# Side-chain requirements of a minibinder against bifunctional adenosylcobalamin biosynthesis protein

The target was the bifunctional adenosylcobalamin biosynthesis protein of Gammaproteobacteria, with the sequence: MKHLVLGGVRSGKSAFAQQQVAQSGDPVCYIATSQIKDEEMAARVLAHQQNRPSDWQLIEEPIALASSLASLNKSGQSVIVECITLWLTNLLCLEDEERFEQETTAFLRAVAAFQGELVIVSSEVGLGIMPINVMARRFADEAGVLNQKLAKLTDRVTLVAAGLAMPLKSSL

The starting design was a minibinder of 67 residues: GYSPRERREIRRDLRAGFREARRLLALIGVPPFRRLRNEREFVEEYVERPLEALQYHVSVEEAYLDQ

Computed backbone of the complex, before any changes:
Amino acid sequence: MKHLVLGGVRSGKSAFAQQQVAQSGDPVCYIATSQIKDEEMAARVLAHQQNRPSDWQLIEEPIALASSLASLNKSGQSVIVECITLWLTNLLCLEDEERFEQETTAFLRAVAAFQGELVIVSSEVGLGIMPINVMARRFADEAGVLNQKLAKLTDRVTLVAAGLAMPLKSSL
Amino acid sequence: GYSPRERREIRRDLRAGFREARRLLALIGVPPFRRLRNEREFVEEYVERPLEALQYHVSVEEAYLDQ
């Protein structure tokens, strides 16, 4: 089953998504898309990562997300991707339009082809801290388009708000 | 490159984002990171790289504000 989990700041979306992928009973692979940009943030991020079960495999992949997902297809592992939002910022920061299109297209194809349990986390972030400007509008547009495409490809879509899960799509 | 008008808008948005990030970190009792201690320095660091500032702020939201 493929599951898109959406949520904003302080929604509880990460905890919900981790609970969902854990319910499969399979070994879990956690794909982290964050890029640590300075030593101080890295130290604090590492201190906060203790919420993830320690027996989950970790893949750190800020760019080539499609290739990482494809490598896990039919592996018997359940996969959680955290998060698409950070991934898009990584791609935009490359300032390479061809690579952006290649990676986003390849990821959608990898999601469509994936066999197994897949949970994808996407955030409604950025606009509260970084008000609309020249660059944030592009980010918001690309994130919205990607979420719509992922919602069509996944079997379940859940919005997490205020710690509560709201099903938006639950077809089997 | 950005036009002079675009740079003015980027600077304004960087100031607003800096202040909001500081406010949200203070609300949850997290001390500001070095890059979030001086507004002028933050703006000057990111005015030519606003996508990296966006990425930084999204990372702050994901790491510390999604409880």

The site comprised a target loop and helix spanning Val9 to Lys13, a stretch from Ser34 to His48, a helical surface around Leu86 and Thr89, and a largely hydrophobic region from Leu127 to Phe139. Binder helix 3 supplied most of the contacts, assisted by helix 1 and a loop facing target Asp38 and Glu40.

All structures and outcomes described here were computed, and none was confirmed by experiment. Each step made one change to the parent, the best design up to that point.

## Helix 3 against target Met41 and Asn90

The first step made the Ser59Phe variant, which, modelled in complex with the target, was seemingly a stronger binder. Binder Ser59 had touched only target Met41, whereas the phenylalanine also reached Ser34 and Val45. The ring probably covered a partly hydrophobic surface that serine was too small to fill. Although helix 1 lost some packing, the change was carried forward.

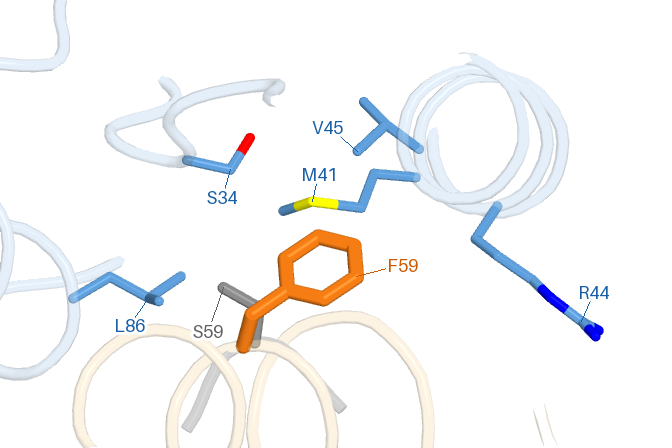
Ser59Phe beside target Ser34, Met41 and Val45, with the old side chain in gray, the new one in orange and target residues in blue. These views use one predicted model apiece and draw its polar contacts as dashes; a bond that most other predictions lack is treated as absent in the text.

With Gln55Trp applied, predicted binding was reduced. In the parent, binder Gln55 formed hydrogen bonds with target Gln35, Lys37 and Asn90. Tryptophan lay against much the same surface and reached target Met41, but kept only the bond to Asn90. An amide both donates and accepts hydrogen bonds, which may have suited this polar spot better than an indole. Gln55 was retained.

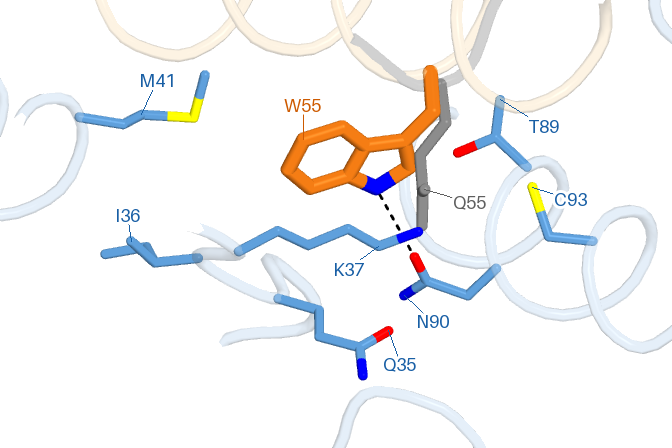
Gln55Trp among target Gln35, Lys37, Met41, Thr89 and Asn90.

## The target surface from Glu40 to His48

Phe33Pro, in the binder loop, was predicted to come out ahead of the parent. Phenylalanine had rested on target Glu40 and Arg44, while proline only grazed Glu40, so the local contacts did not explain the gain. Proline may have favored a useful loop shape or freed target Arg44, which now formed a hydrogen bond with the backbone of binder Ala63. This variant became the parent.

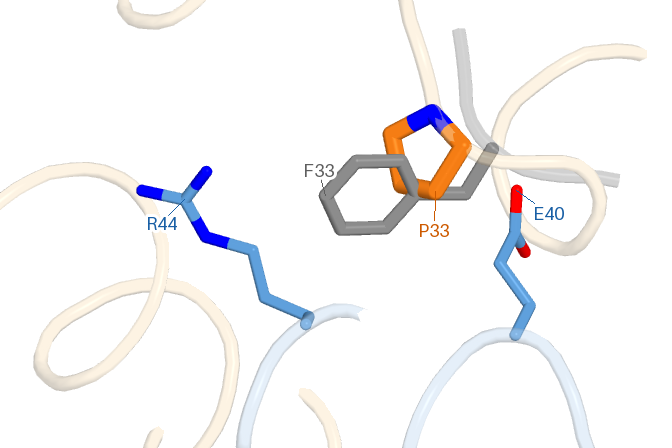
Phe33Pro next to target Glu40 and Arg44.

For computed binding, Ala63Tyr in helix 3 was beneficial. Alanine had offered only its backbone hydrogen bond to target Arg44. Tyrosine preserved that bond, packed against target Ser34, Val45 and His48, and added a hydrogen bond to Ser34 and a backbone-mediated one to His48. A ring tipped with a hydroxyl appeared well matched to this mixed polar and nonpolar surface. Tyr63 joined Phe59 and Pro33 in the parent.

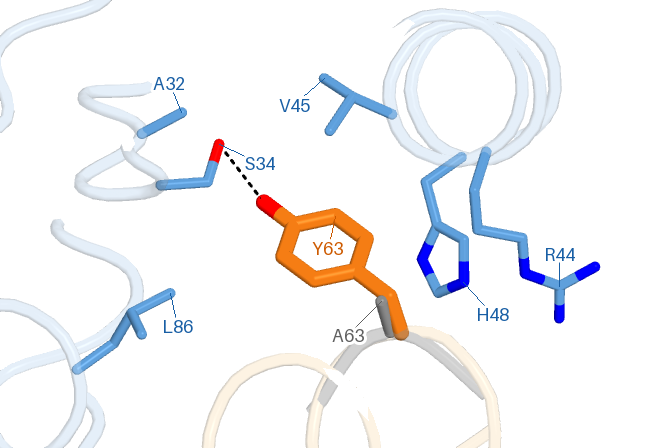
Ala63Tyr with target Ser34, Arg44, Val45 and His48.

## Helix 3 against target Phe139 and Thr89

The Leu54Arg variant's predicted engagement with the target fell sharply. Binder Leu54 had lain against target Phe139, and replacing it probably put a charge where a hydrophobic side chain was needed. The variant could not be placed reliably on the target, so its contacts were unknown and this explanation remained tentative. The change was discarded.

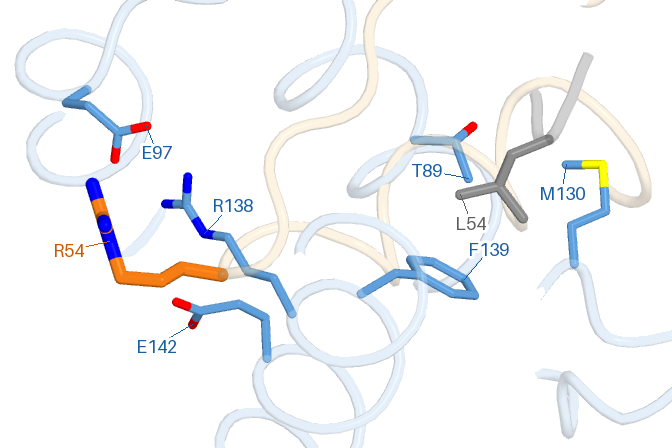
Leu54Arg superimposed on the parent's pose, near target Thr89, Met130, Arg138 and Phe139.

Gln55Trp, modelled this time in the parent carrying Pro33 and Tyr63, gave a seemingly much weaker binder. The hydrogen bonds to target Gln35 and Lys37 again disappeared, despite packing that extended to Leu86. Binder Glu52 also lost its salt bridge to target Lys37, and binder Glu62 and Tyr63 lost hydrogen bonds to target Ser123 and His48, respectively. The bulky indole may have disturbed the seating of the whole helix, and the parent kept its glutamine.

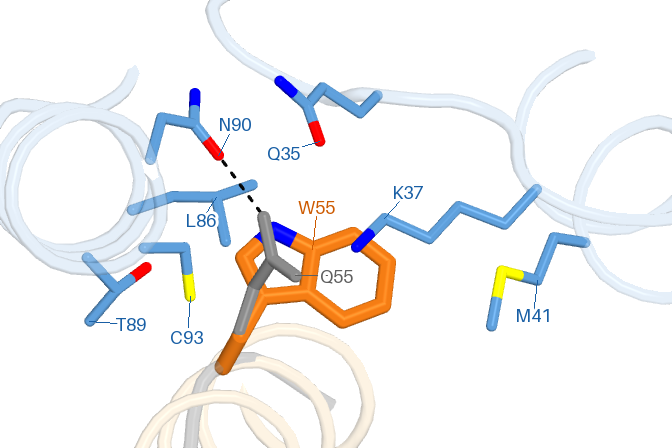
Gln55Trp surrounded by target Gln35, Lys37, Leu86, Thr89 and Asn90.

## The rim near target Arg10, Glu40 and Ile129

With Ile28Tyr applied in helix 1, binding was predicted to be maintained. Both side chains leaned on target Arg10, so the larger ring found no new partner. Elsewhere, binder Asp13 and Pro50 lost their packing against target Pro131 and Ile132, at no evident cost. The change was not adopted.

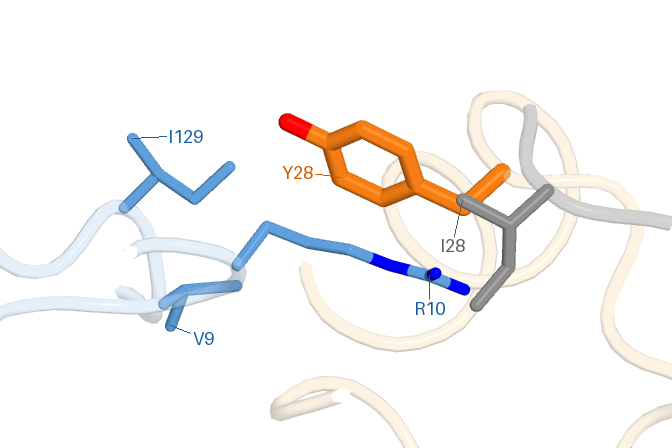
Ile28Tyr near target Val9, Arg10 and Ile129.

His57Leu, in helix 3, came out level with the parent in the prediction. Histidine had only brushed target Gly128, whereas leucine made a hydrophobic contact with Ile129. Losses elsewhere, including the salt bridge between binder Glu52 and target Lys37, may have offset this, or the new contact may have been worth little. The parent stood.

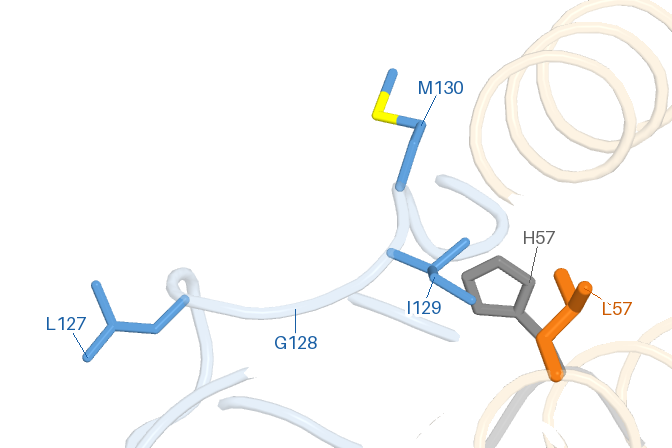
His57Leu beside the target loop from Leu127 to Met130.

For predicted binding, Arg34Lys in the binder loop was neutral. Arginine and lysine made the same backbone hydrogen bond to target Glu40. Such a bond presumably depended little on which positively charged side chain was present. Arg34 stayed in the parent.

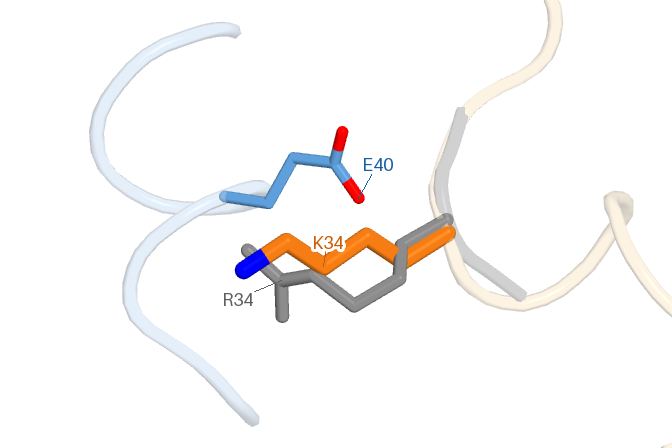
Arg34Lys opposite target Glu40.

The Glu61Asp variant's modelled engagement remained steady. Binder Glu61, in helix 3, had touched target Val9 and Leu127, and the shorter aspartate kept the charge but reached only Val9. The Leu127 contact therefore seemed dispensable, although the change offered no advantage and was set aside.

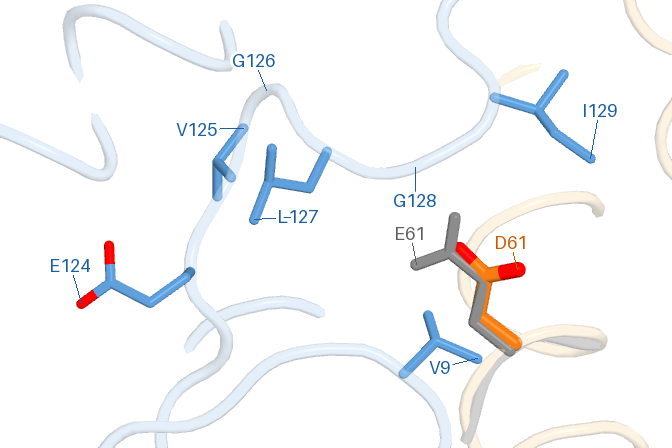
Glu61Asp with target Val9 and the segment from Glu124 to Ile129.

The Gln67Asn variant, altered at the binder's C terminus, was seemingly no different as a binder when modelled. Glutamine had skimmed target Arg10 and Ala15, and asparagine also approached Gly12, Lys13 and Ser14. All these contacts were marginal, which probably explained why the length of the amide mattered little. The parent was unchanged.

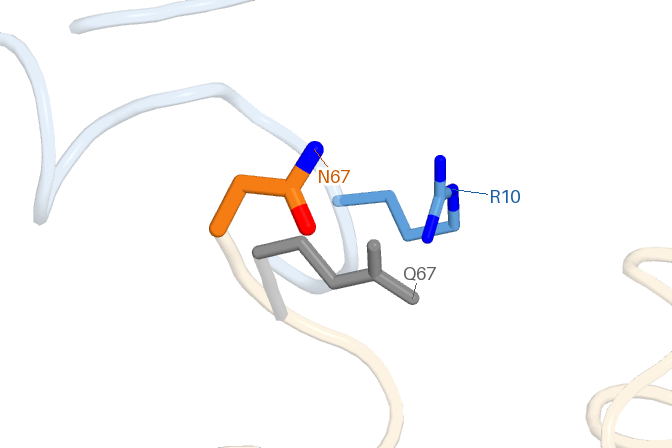
Gln67Asn near target Arg10.

With His57Tyr applied, binding was expected to hold at the parent's level. Tyrosine exchanged the faint contact with target Gly128 for packing against Ile129, which binder Ala21, Val60 and Leu65 now also touched. As with leucine, covering this target residue brought no apparent benefit, and the change was not kept.

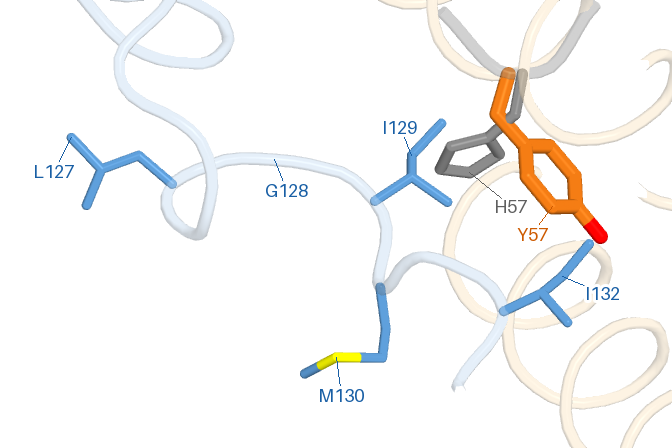
His57Tyr alongside target Gly128, Ile129, Met130 and Ile132.

His57Phe was computed to finish about even with the parent. The ring reached both target Ile129 and Met130, where histidine had scarcely met Gly128, while binder Asp13, Pro50 and Tyr56 each lost packing. The similar outcomes of leucine, tyrosine and phenylalanine suggested a tolerant position where extra hydrophobic contact counted for little. His57 remained.

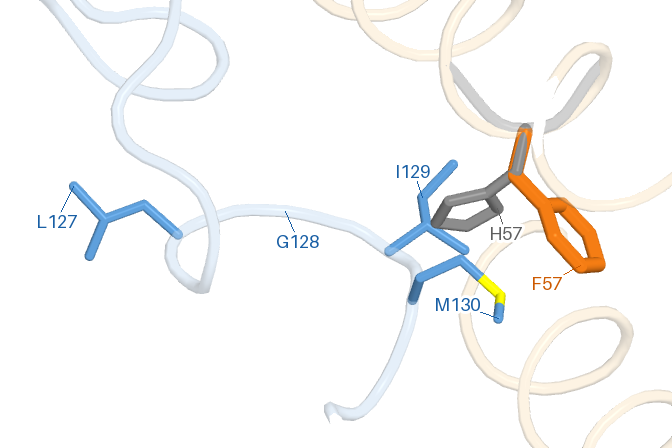
His57Phe beside target Leu127, Gly128, Ile129 and Met130.

Glu20Gln, in helix 1, was neutral for predicted binding. Binder Glu20 had no persistent partner in the parent, whereas glutamine settled against target Ile129, as did binder Ala21, Val60 and Leu65. Removing the charge may have eased the approach to this nonpolar residue, but contact there again went unrewarded. The change was left out.

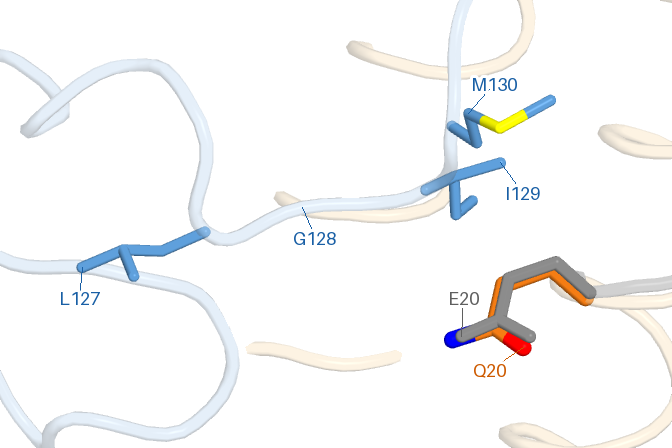
Glu20Gln facing the target loop from Leu127 to Met130.

## Helix 3 between target Met130 and Met41

The Ala53Leu variant's engagement was predicted to weaken. Binder Ala53 had sat against target Met130, yet the larger leucine made no lasting contact with the target. Binder Glu52 lost its salt bridge to target Lys37, and binder Tyr56 parted from target Met41. Leucine probably could not fit where the methyl group had, shifting the helix. Alanine was retained.

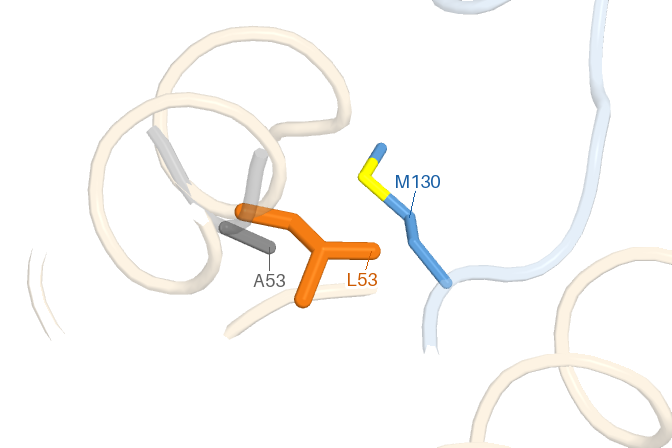
Ala53Leu next to target Met130.

Phe59Arg was predicted to fall far behind the parent. Arginine kept contact with target Met41 but gave up Ser34 and Val45, instead touching Lys37 and Leu86, forming a salt bridge with Asp38 and bonding to the backbone of Gln35. Meanwhile, binder Gln55 lost its hydrogen bond to target Gln35, and binder Glu52 its salt bridge to target Lys37. The new polar contacts apparently could not repay the lost aromatic packing and the disruption of existing bonds. Phe59 was kept.

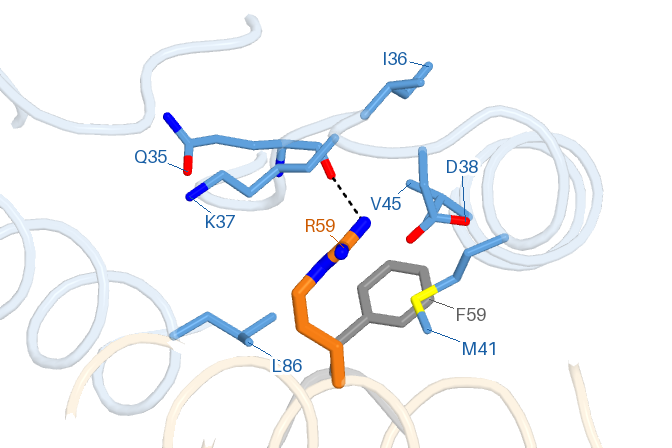
Phe59Arg among target Gln35, Lys37, Asp38, Met41 and Val45.

## The interface as a whole

The best design combined Phe33Pro, Ser59Phe and Ala63Tyr. It was predicted to bind far better than the starting design, and its interface was modelled with confidence.

Its sequence was: GYSPRERREIRRDLRAGFREARRLLALIGVPPPRRLRNEREFVEEYVERPLEALQYHVFVEEYYLDQ

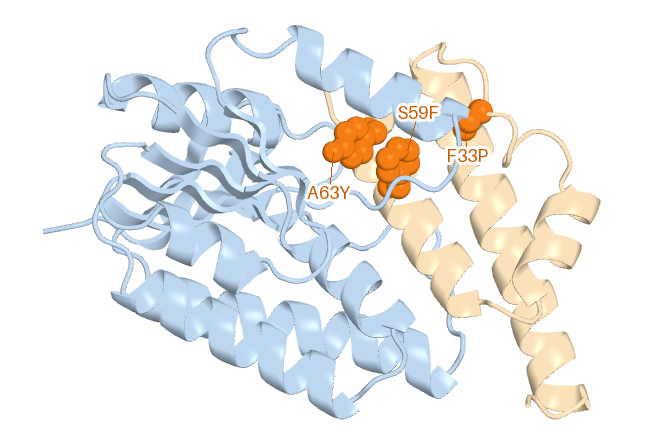
The final complex, with the target in pale blue, the binder in pale orange and the side chains that differ from the start as orange spheres.

The predictions favored an interface carried by binder helix 3, with phenylalanine at position 59 against target Met41 and Val45, and tyrosine at 63 packing and hydrogen bonding around target Ser34 and His48. They also favored glutamine at 55 for its bonds to target Gln35, Lys37 and Asn90, a hydrophobic leucine at 54 against target Phe139, and a small alanine at 53 beside target Met130. In the binder loop, proline was preferred to phenylalanine at 33. Salt bridges from binder Glu62 and Asp66 to target Lys13, and from binder Arg35 to target Asp38, were present, but their value was not tested.

The changes to avoid, on these predictions, were arginine at binder position 54 or 59 and added bulk at 53 or 55. The substitutions tried at binder positions 20, 28, 34, 57, 61 and 67 made little difference, and added contact with target Ile129 brought no clear gain. Larger side chains were favored only where aromatic rings replaced small residues facing the target surface around Ser34 and Val45.